# Reading a nanobody interface, step by step

The target is 2-amino-4-hydroxy-6-hydroxymethyldihydropteridine diphosphokinase from Prevotella.

Target sequence: MDKGTRIIVSIGSNFNAKENITLAKRKLAFMLGNDTVFTKEMWTDPIGIESEKFINCICFSTTKHTLSQITKAFKQLEKRCERSKKNDLQNKITLDIDILMYGETKLHIDDWNRDYIKTLMNDYENNKELFIIDKTL

Starting nanobody, numbered sequentially along the chain like the target: QVKLQESGGGLVQPGGSLRLSCASSVPLSNIFMAGWYRQAPGKQRELVAGIVVLDIKRYADSVKGRFTISRDDAKNTVFLQMNSLTTEDTAVYYCNADVTVRGRSGEYWGQGTQVTVSS

The two are predicted to dock like this:
């Protein structure tokens, strides 16, 4: 119980993308704690919809919370960024949060094969020794 | 219009307890994240405790095991139970919340309540 469960989270936005990704990173760091790290942001073409380009980023952290708790909180964070059915129908994705891994379990299996996911994962692996995190508030 | 109002501060002896309340003018179901911050004279404001949705809680290291954040949706109130207080806990305590009403989102702060721990 004193160790967190590993979590990998992808975030993306194609509408007010800079503002929404910035807010999401800040809220995720608060929610998941001081060992949270983010990859660089990457612009990509939309997959599966016709829209503006996305900013994508991957978050690595640990959590003491269950998958159910985290999933509910992430849905509320999307709502905090004003994600709505109306916007989604217009291909305006204010924030999309996907849990890619929780503990040893991979989720969203199809996403793992996407080029931008591979690129951002490699960015993390190449730079992870450079992340020094002070756990004080 | 969203308003947060703190109460429950005051003067207490070391080792004592206080319970701070943050009353919200909107239902707590509209609140994604709420927290308590404090600012002592000459120091920067610092996070004390936060709660995300119903039960994801985070505490500053200096208060872990002594302070408990909670929310009571029936009372539209977020609480901070503070036990085993020391003089280092003396500060103005502020409530903060991320709120969404009718699709509009924003961050709100209360005006603060003074907590003084002194013999």

Every structure and every effect on binding here is a computed prediction, not a measurement.

## 1. D55H/I56T/G106N

What is the net effect on binding when the starting design receives D55H/I56T/G106N? A large predicted loss, so the starting design remains the parent, the best design so far.

In the parent's CDR2, D55 hydrogen-bonds to target Q69, and I56 rests against target H65 and Q69. In CDR3, G106 only grazes target R80. The variant cannot be placed reliably on the target, and no single substitution can be blamed.

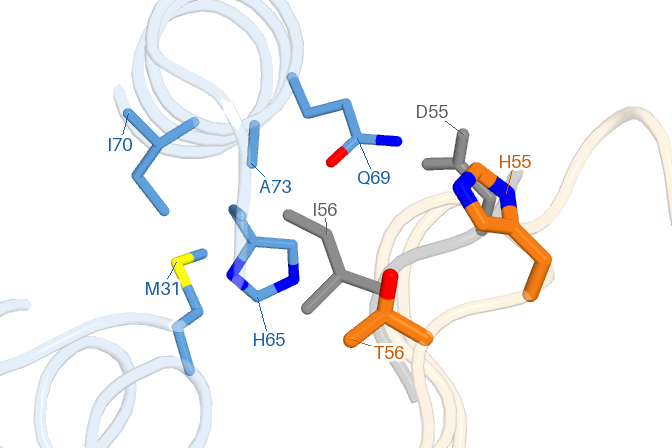
Binder substitutions I56T and D55H, with old side chains in gray, new ones in orange and target M31, H65, Q69, I70 and A73 in blue. Only one of the repeated predictions is pictured each time, with dashes for its possible hydrogen bonds; the discussion ignores those that don't recur across predictions.

## 2. K57R

Should we keep K57R, cut it, or be indifferent? Keep it; predicted binding improves, and this becomes the parent.

Both side chains are positive, and both merely brush target H65 from CDR2. Elsewhere, binder F32 loses touch with target K27, and binder S105 loses hydrogen bonds to the backbones of target R80 and E82. The contacts do not explain the gain.

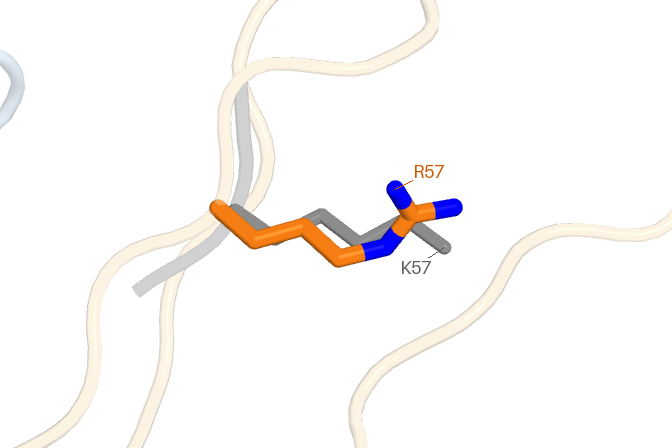
Binder substitution K57R, with no target residue near enough to draw.

## 3. I56F

Is binding lost with I56F? Yes, it is predicted to decline, and the parent stays.

Binder I56 lies against target H65, Q69 and I70. Phenylalanine keeps H65 and I70 and reaches M31, but leaves Q69, while binder D55 also loses its hydrogen bond to Q69. In these surroundings, the ring's new hydrophobic contact may not repay that disturbance.

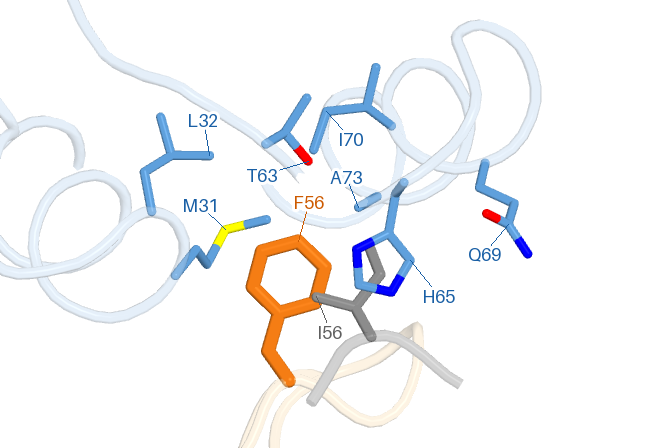
Binder substitution I56F near target M31, H65, Q69, I70 and A73.

## 4. L54Q

If we introduce L54Q, does binding go down? No, it is predicted to go up, and the variant becomes the parent.

This CDR2 leucine hardly reaches target K72, and glutamine finds no consistent partner. Elsewhere, binder F32 regains target K27, binder R58 settles against target F30, and binder S105 recovers its hydrogen bond to the backbone of target R80. A polar side chain may suit this exposed spot, with any benefit arriving indirectly.

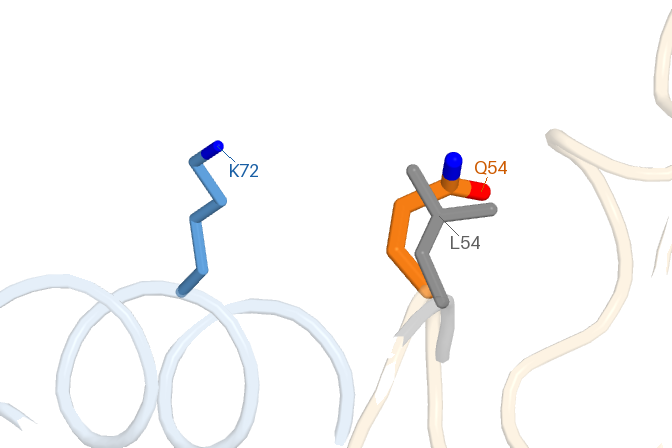
Binder substitution L54Q beside target K72.

## 5. D98Q

True or false: would D98Q cost the nanobody some binding? True, the prediction is a loss, so D98 stays.

From CDR3, the aspartate forms salt bridges with target K27 and R80. Neutral glutamine offers only a hydrogen bond to K27. The nanobody shifts, and R80 exchanges binder S105 for the backbone of binder S29 and N30. A negative charge between these basic residues probably helps anchor the pose.

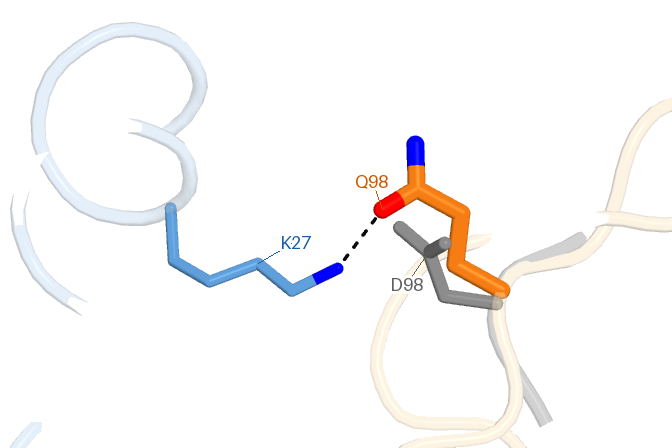
Binder substitution D98Q near target K27, with the old binder superimposed on the new pose.

## 6. M33S/V53A/I56F

What does M33S/V53A/I56F do to binding overall? It brings a predicted net gain, and all three substitutions are carried forward.

In CDR1, M33 touches target F30 and L137; serine keeps F30 and adds a hydrogen bond to target K27. In CDR2, V53 meets target A73 and Q76, whereas alanine only skims Q76. Binder I56, here touching just target H65, gives way to a ring spanning target M31, H65, I70 and A73. Binder D55 again loses target Q69.

I56F alone was unfavorable in step 3. Smaller neighbors may now let the ring settle, but this step cannot divide the credit.

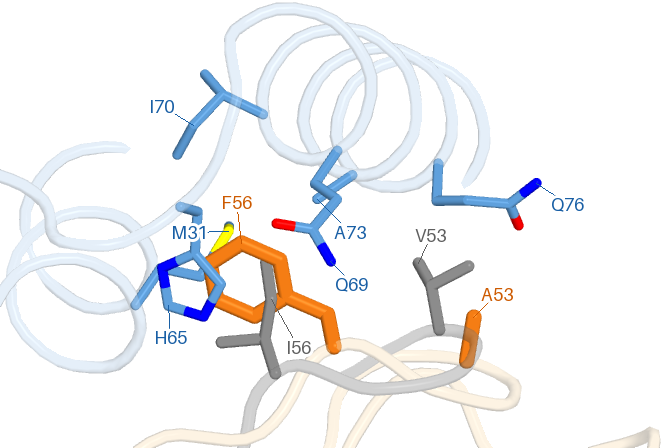
Binder substitutions I56F and V53A among target M31, H65, I70, A73 and Q76.

## 7. F32D

What is the call on F32D: keep, cut or indifferent? Cut; predicted binding worsens sharply.

The CDR1 ring lies among target K27, M31, Q76, L77 and R80. Aspartate retains only Q76, to which it hydrogen-bonds. The nearby positive charges might seem inviting, but the site appears to need a broad nonpolar surface against M31, L77 and the long stems of the basic side chains.

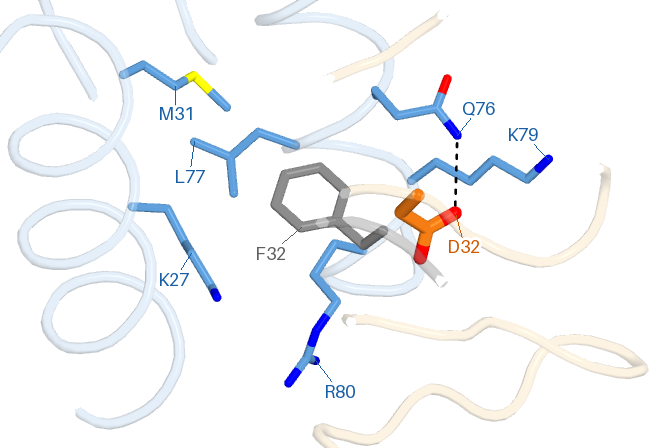
Binder substitution F32D among target K27, M31, Q76, L77 and R80.

## 8. F56Q

Does F56Q give up binding? Yes, heavily, according to the prediction, so the parent is unchanged.

Binder F56 covers the largely hydrophobic patch formed by target M31, H65, I70 and A73. With glutamine, no dependable bound arrangement emerges. A flexible polar amide is probably a poor cover for this surface.

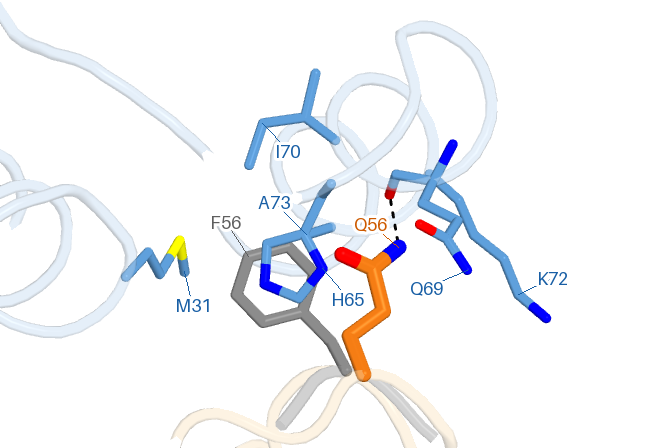
Binder substitution F56Q near target M31, H65, I70 and A73.

## 9. F56I

If we restore isoleucine with F56I, does binding drop? Yes, it drops in the model, and F56 stays.

Isoleucine keeps target M31, H65 and I70 but misses A73. Binder D55 recovers target Q69, while binder R57 loses its backbone hydrogen bond to target H65. This reversal isolates one part of step 6: alongside S33, A53 and Q54, phenylalanine is favored, although it was not in the earlier parent.

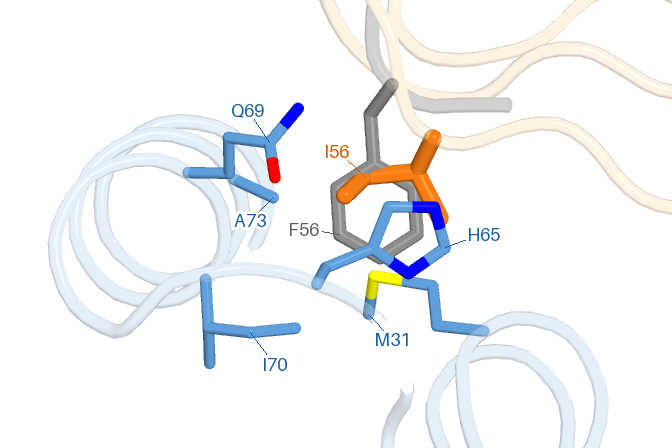
Binder substitution F56I near target M31, H65, I70 and A73.

## 10. F56W

Is it true that F56W would cost some binding? True; a loss is predicted, and the parent stands.

Tryptophan retains the phenylalanine's partners, adds target Q69 and hydrogen-bonds to the backbone of target M31. However, binder R58 no longer rests against target M31 and L32. The larger ring may crowd its neighbor, so a richer set of local contacts need not improve the whole interface.

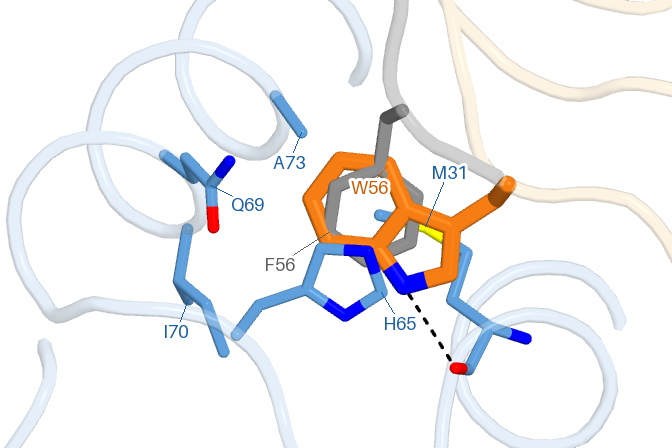
Binder substitution F56W near target M31, H65, Q69, I70 and A73.

## 11. F56M

Where does F56M leave binding on balance? At a predicted net loss, so it is not adopted.

Methionine touches target M31, H65, Q69 and I70 but lets go of A73. Binder D55 regains Q69, while binder R58 loses its close fit against target M31 and L32. Hydrophobicity alone seems insufficient, and the ring's flat, rigid shape may matter too.

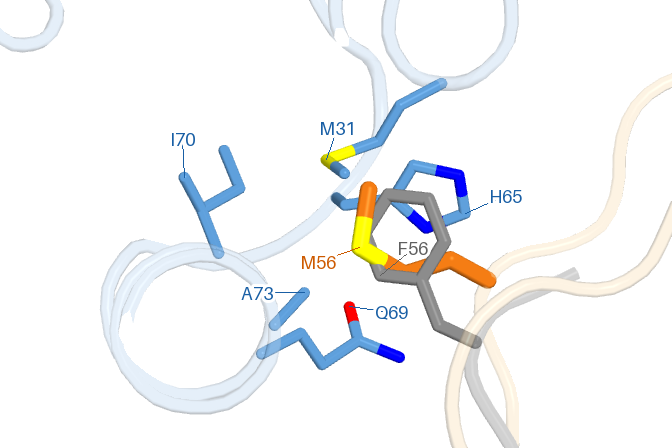
Binder substitution F56M near target M31, H65, Q69, I70 and A73.

## 12. D55T

Is D55T one to keep, cut or shrug at? Keep; computed binding improves, making this the parent.

In the outgoing parent, D55 has only a glancing contact with target K72. Threonine's backbone hydrogen-bonds to target H65, while the corresponding bond from binder R57 disappears. Farther away, binder S33 and framework Y37 meet target L137, and framework L47 meets target T136. A small adjustment of CDR2 may seat the nanobody better against the end of the target chain.

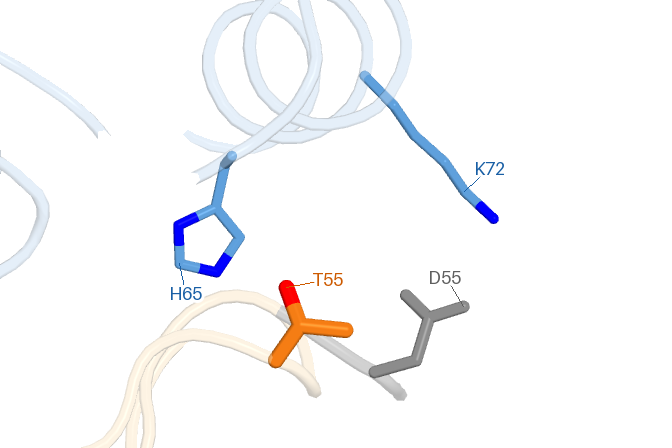
Binder substitution D55T near target H65 and K72.

## 13. F56I

With T55 in place, is binding lost through F56I? Yes, the predicted decline is large, and the parent stays.

Isoleucine holds target M31 and H65 but reaches neither I70 nor A73. Binder S33 and L47 lose target L137 and T136, and binder Q54 loses a hydrogen bond it makes to target Q76 in this parent. The ring seems to support contacts well beyond its own patch.

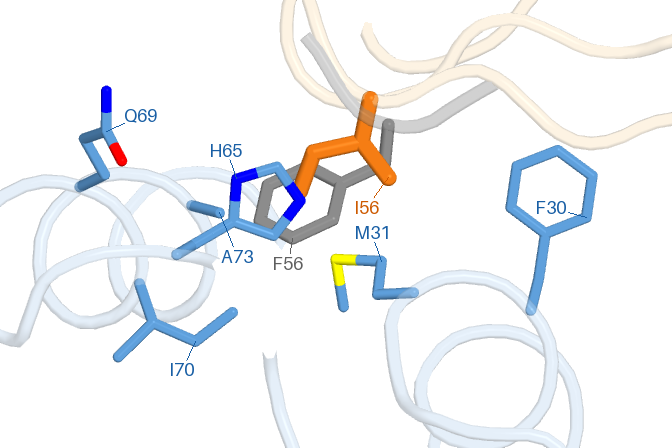
Binder substitution F56I near target F30, M31, H65, I70 and A73.

## 14. V52I

If we try V52I, does binding fall? No, it is predicted to hold about steady. With no clear gain, V52 stays.

This CDR2 valine sits against target F30 and M31, and the longer isoleucine also reaches target K27 and L137. Meanwhile, the hydrogen bonds from binder Q54 to target Q76 and from binder T55 to target H65 disappear. Gains and losses may roughly cancel.

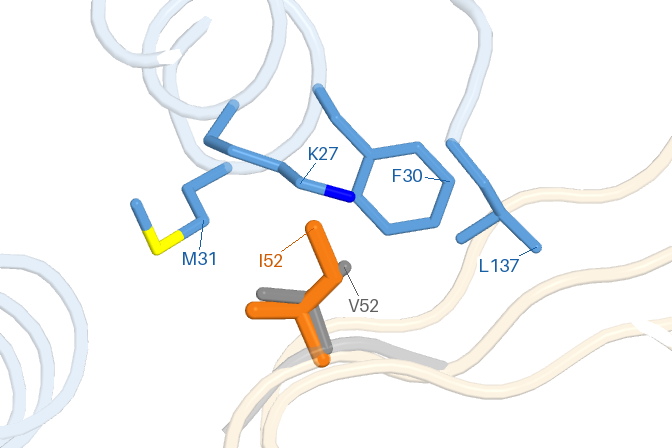
Binder substitution V52I among target K27, F30, M31 and L137.

## 15. T55S

True or false: does T55S sacrifice some binding? True, in the prediction, so threonine is retained.

Serine still hydrogen-bonds to target H65, though through its side chain instead of its backbone. Threonine's branched shape may help hold the loop in a favorable conformation, but the contacts alone say little about the loss.

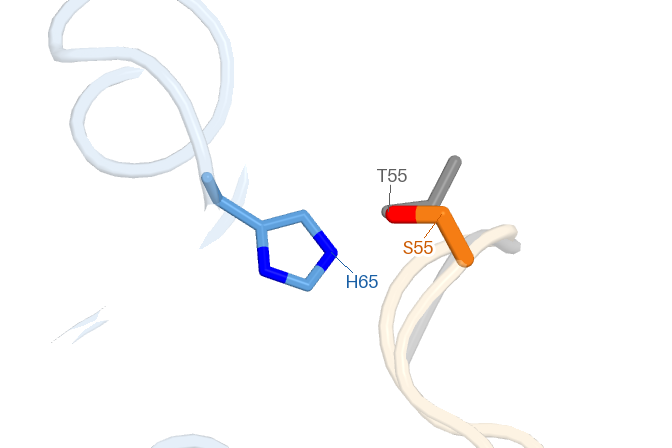
Binder substitution T55S beside target H65.

## 16. F32K

What is the net result of F32K for binding? A large predicted loss, leaving the parent in place.

Binder F32 nestles against target K27, Q76, L77 and R80, and the lysine variant has no trustworthy placement. Lysine removes the ring and would bring positive charge near K27 and R80. Since aspartate also fared badly, losing the nonpolar ring is the likely common cause.

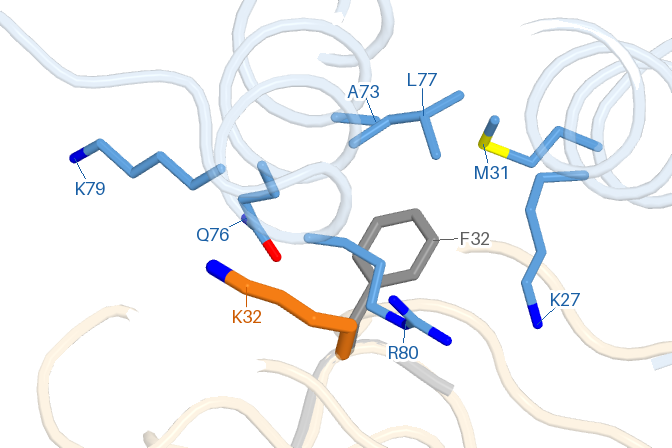
Binder substitution F32K near target K27, Q76, L77 and R80, with the variant superimposed on the earlier design's pose.

## 17. F56M

Do we keep or cut F56M in the T55 parent, or does it not matter? Cut; modelled binding is far worse.

Methionine reaches the same target residues as the ring: M31, H65, I70 and A73. Yet the pose shifts, and binder S33, Y37 and L47 lose their hold on target L137 and T136. A flexible chain can apparently touch the same patch without holding the nanobody in the same orientation.

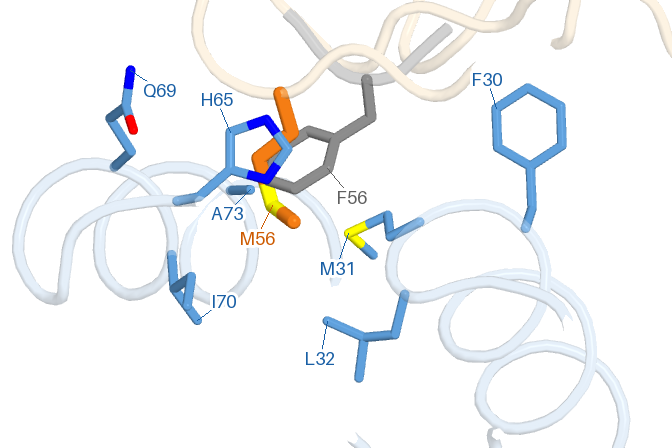
Binder substitution F56M near target M31, H65, I70 and A73.

## 18. Q54E/T55N/F56I

Is binding lost with Q54E/T55N/F56I? Yes, a steep decline is predicted, and none of these is carried forward.

Binder E54 lacks the glutamine's hydrogen bond to target Q76. Binder N55 only brushes target H65 and Q69, losing the backbone bond to H65, and binder I56 gives up target I70 and A73. F56I alone caused a large predicted loss in step 13, so the other two cannot be judged separately.

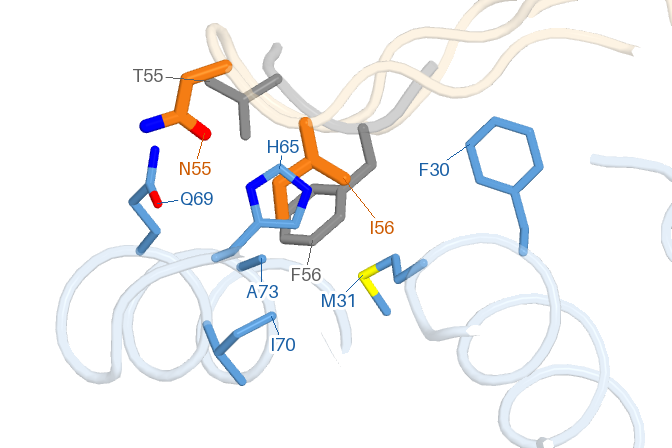
Binder substitutions F56I and T55N near target M31, H65, Q69, I70 and A73.

## What this target wants from a binder

The best design is the one from step 12, carrying M33S/V53A/L54Q/D55T/I56F/K57R. It is predicted to bind far better than the start, with a confidently modelled interface.

Final sequence: QVKLQESGGGLVQPGGSLRLSCASSVPLSNIFSAGWYRQAPGKQRELVAGIVAQTFRRYADSVKGRFTISRDDAKNTVFLQMNSLTTEDTAVYYCNADVTVRGRSGEYWGQGTQVTVSS

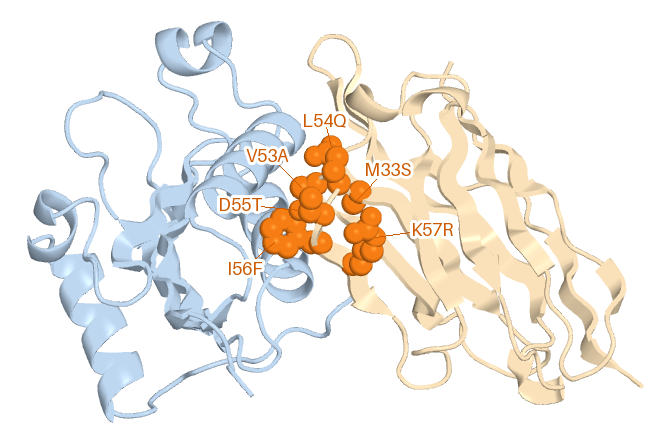
The whole final complex, with the target in pale blue, the binder in pale orange and side chains that differ from the start as orange spheres.

The predictions favor two phenylalanines and an acid. Binder F32 lies against target K27, Q76, L77 and R80, while binder F56 covers target M31, H65, I70 and A73. Binder D98 pairs with target K27 and R80. The preference for F56 depends on context, appearing only once S33, A53 and Q54 are present.

Around these anchors, the favored binder has small side chains at 33 and 53, though neither was tested alone, along with glutamine at 54, threonine at 55 and arginine at 57. Valine and isoleucine serve about equally at 52, against target F30 and M31. Binder R58 hydrogen-bonds to target N34 and the backbone of F30 and L32, binder S105 engages target R80 and E82, and framework Y37 and L47 meet the end of the target chain. None of these four positions was varied.

The predictions argue against a charge at binder position 32, neutralizing D98, trimming T55 to serine, or replacing the settled F56 with a polar, aliphatic or bulkier side chain. They favor a side chain that fits its own patch while leaving the rest of the interface seated.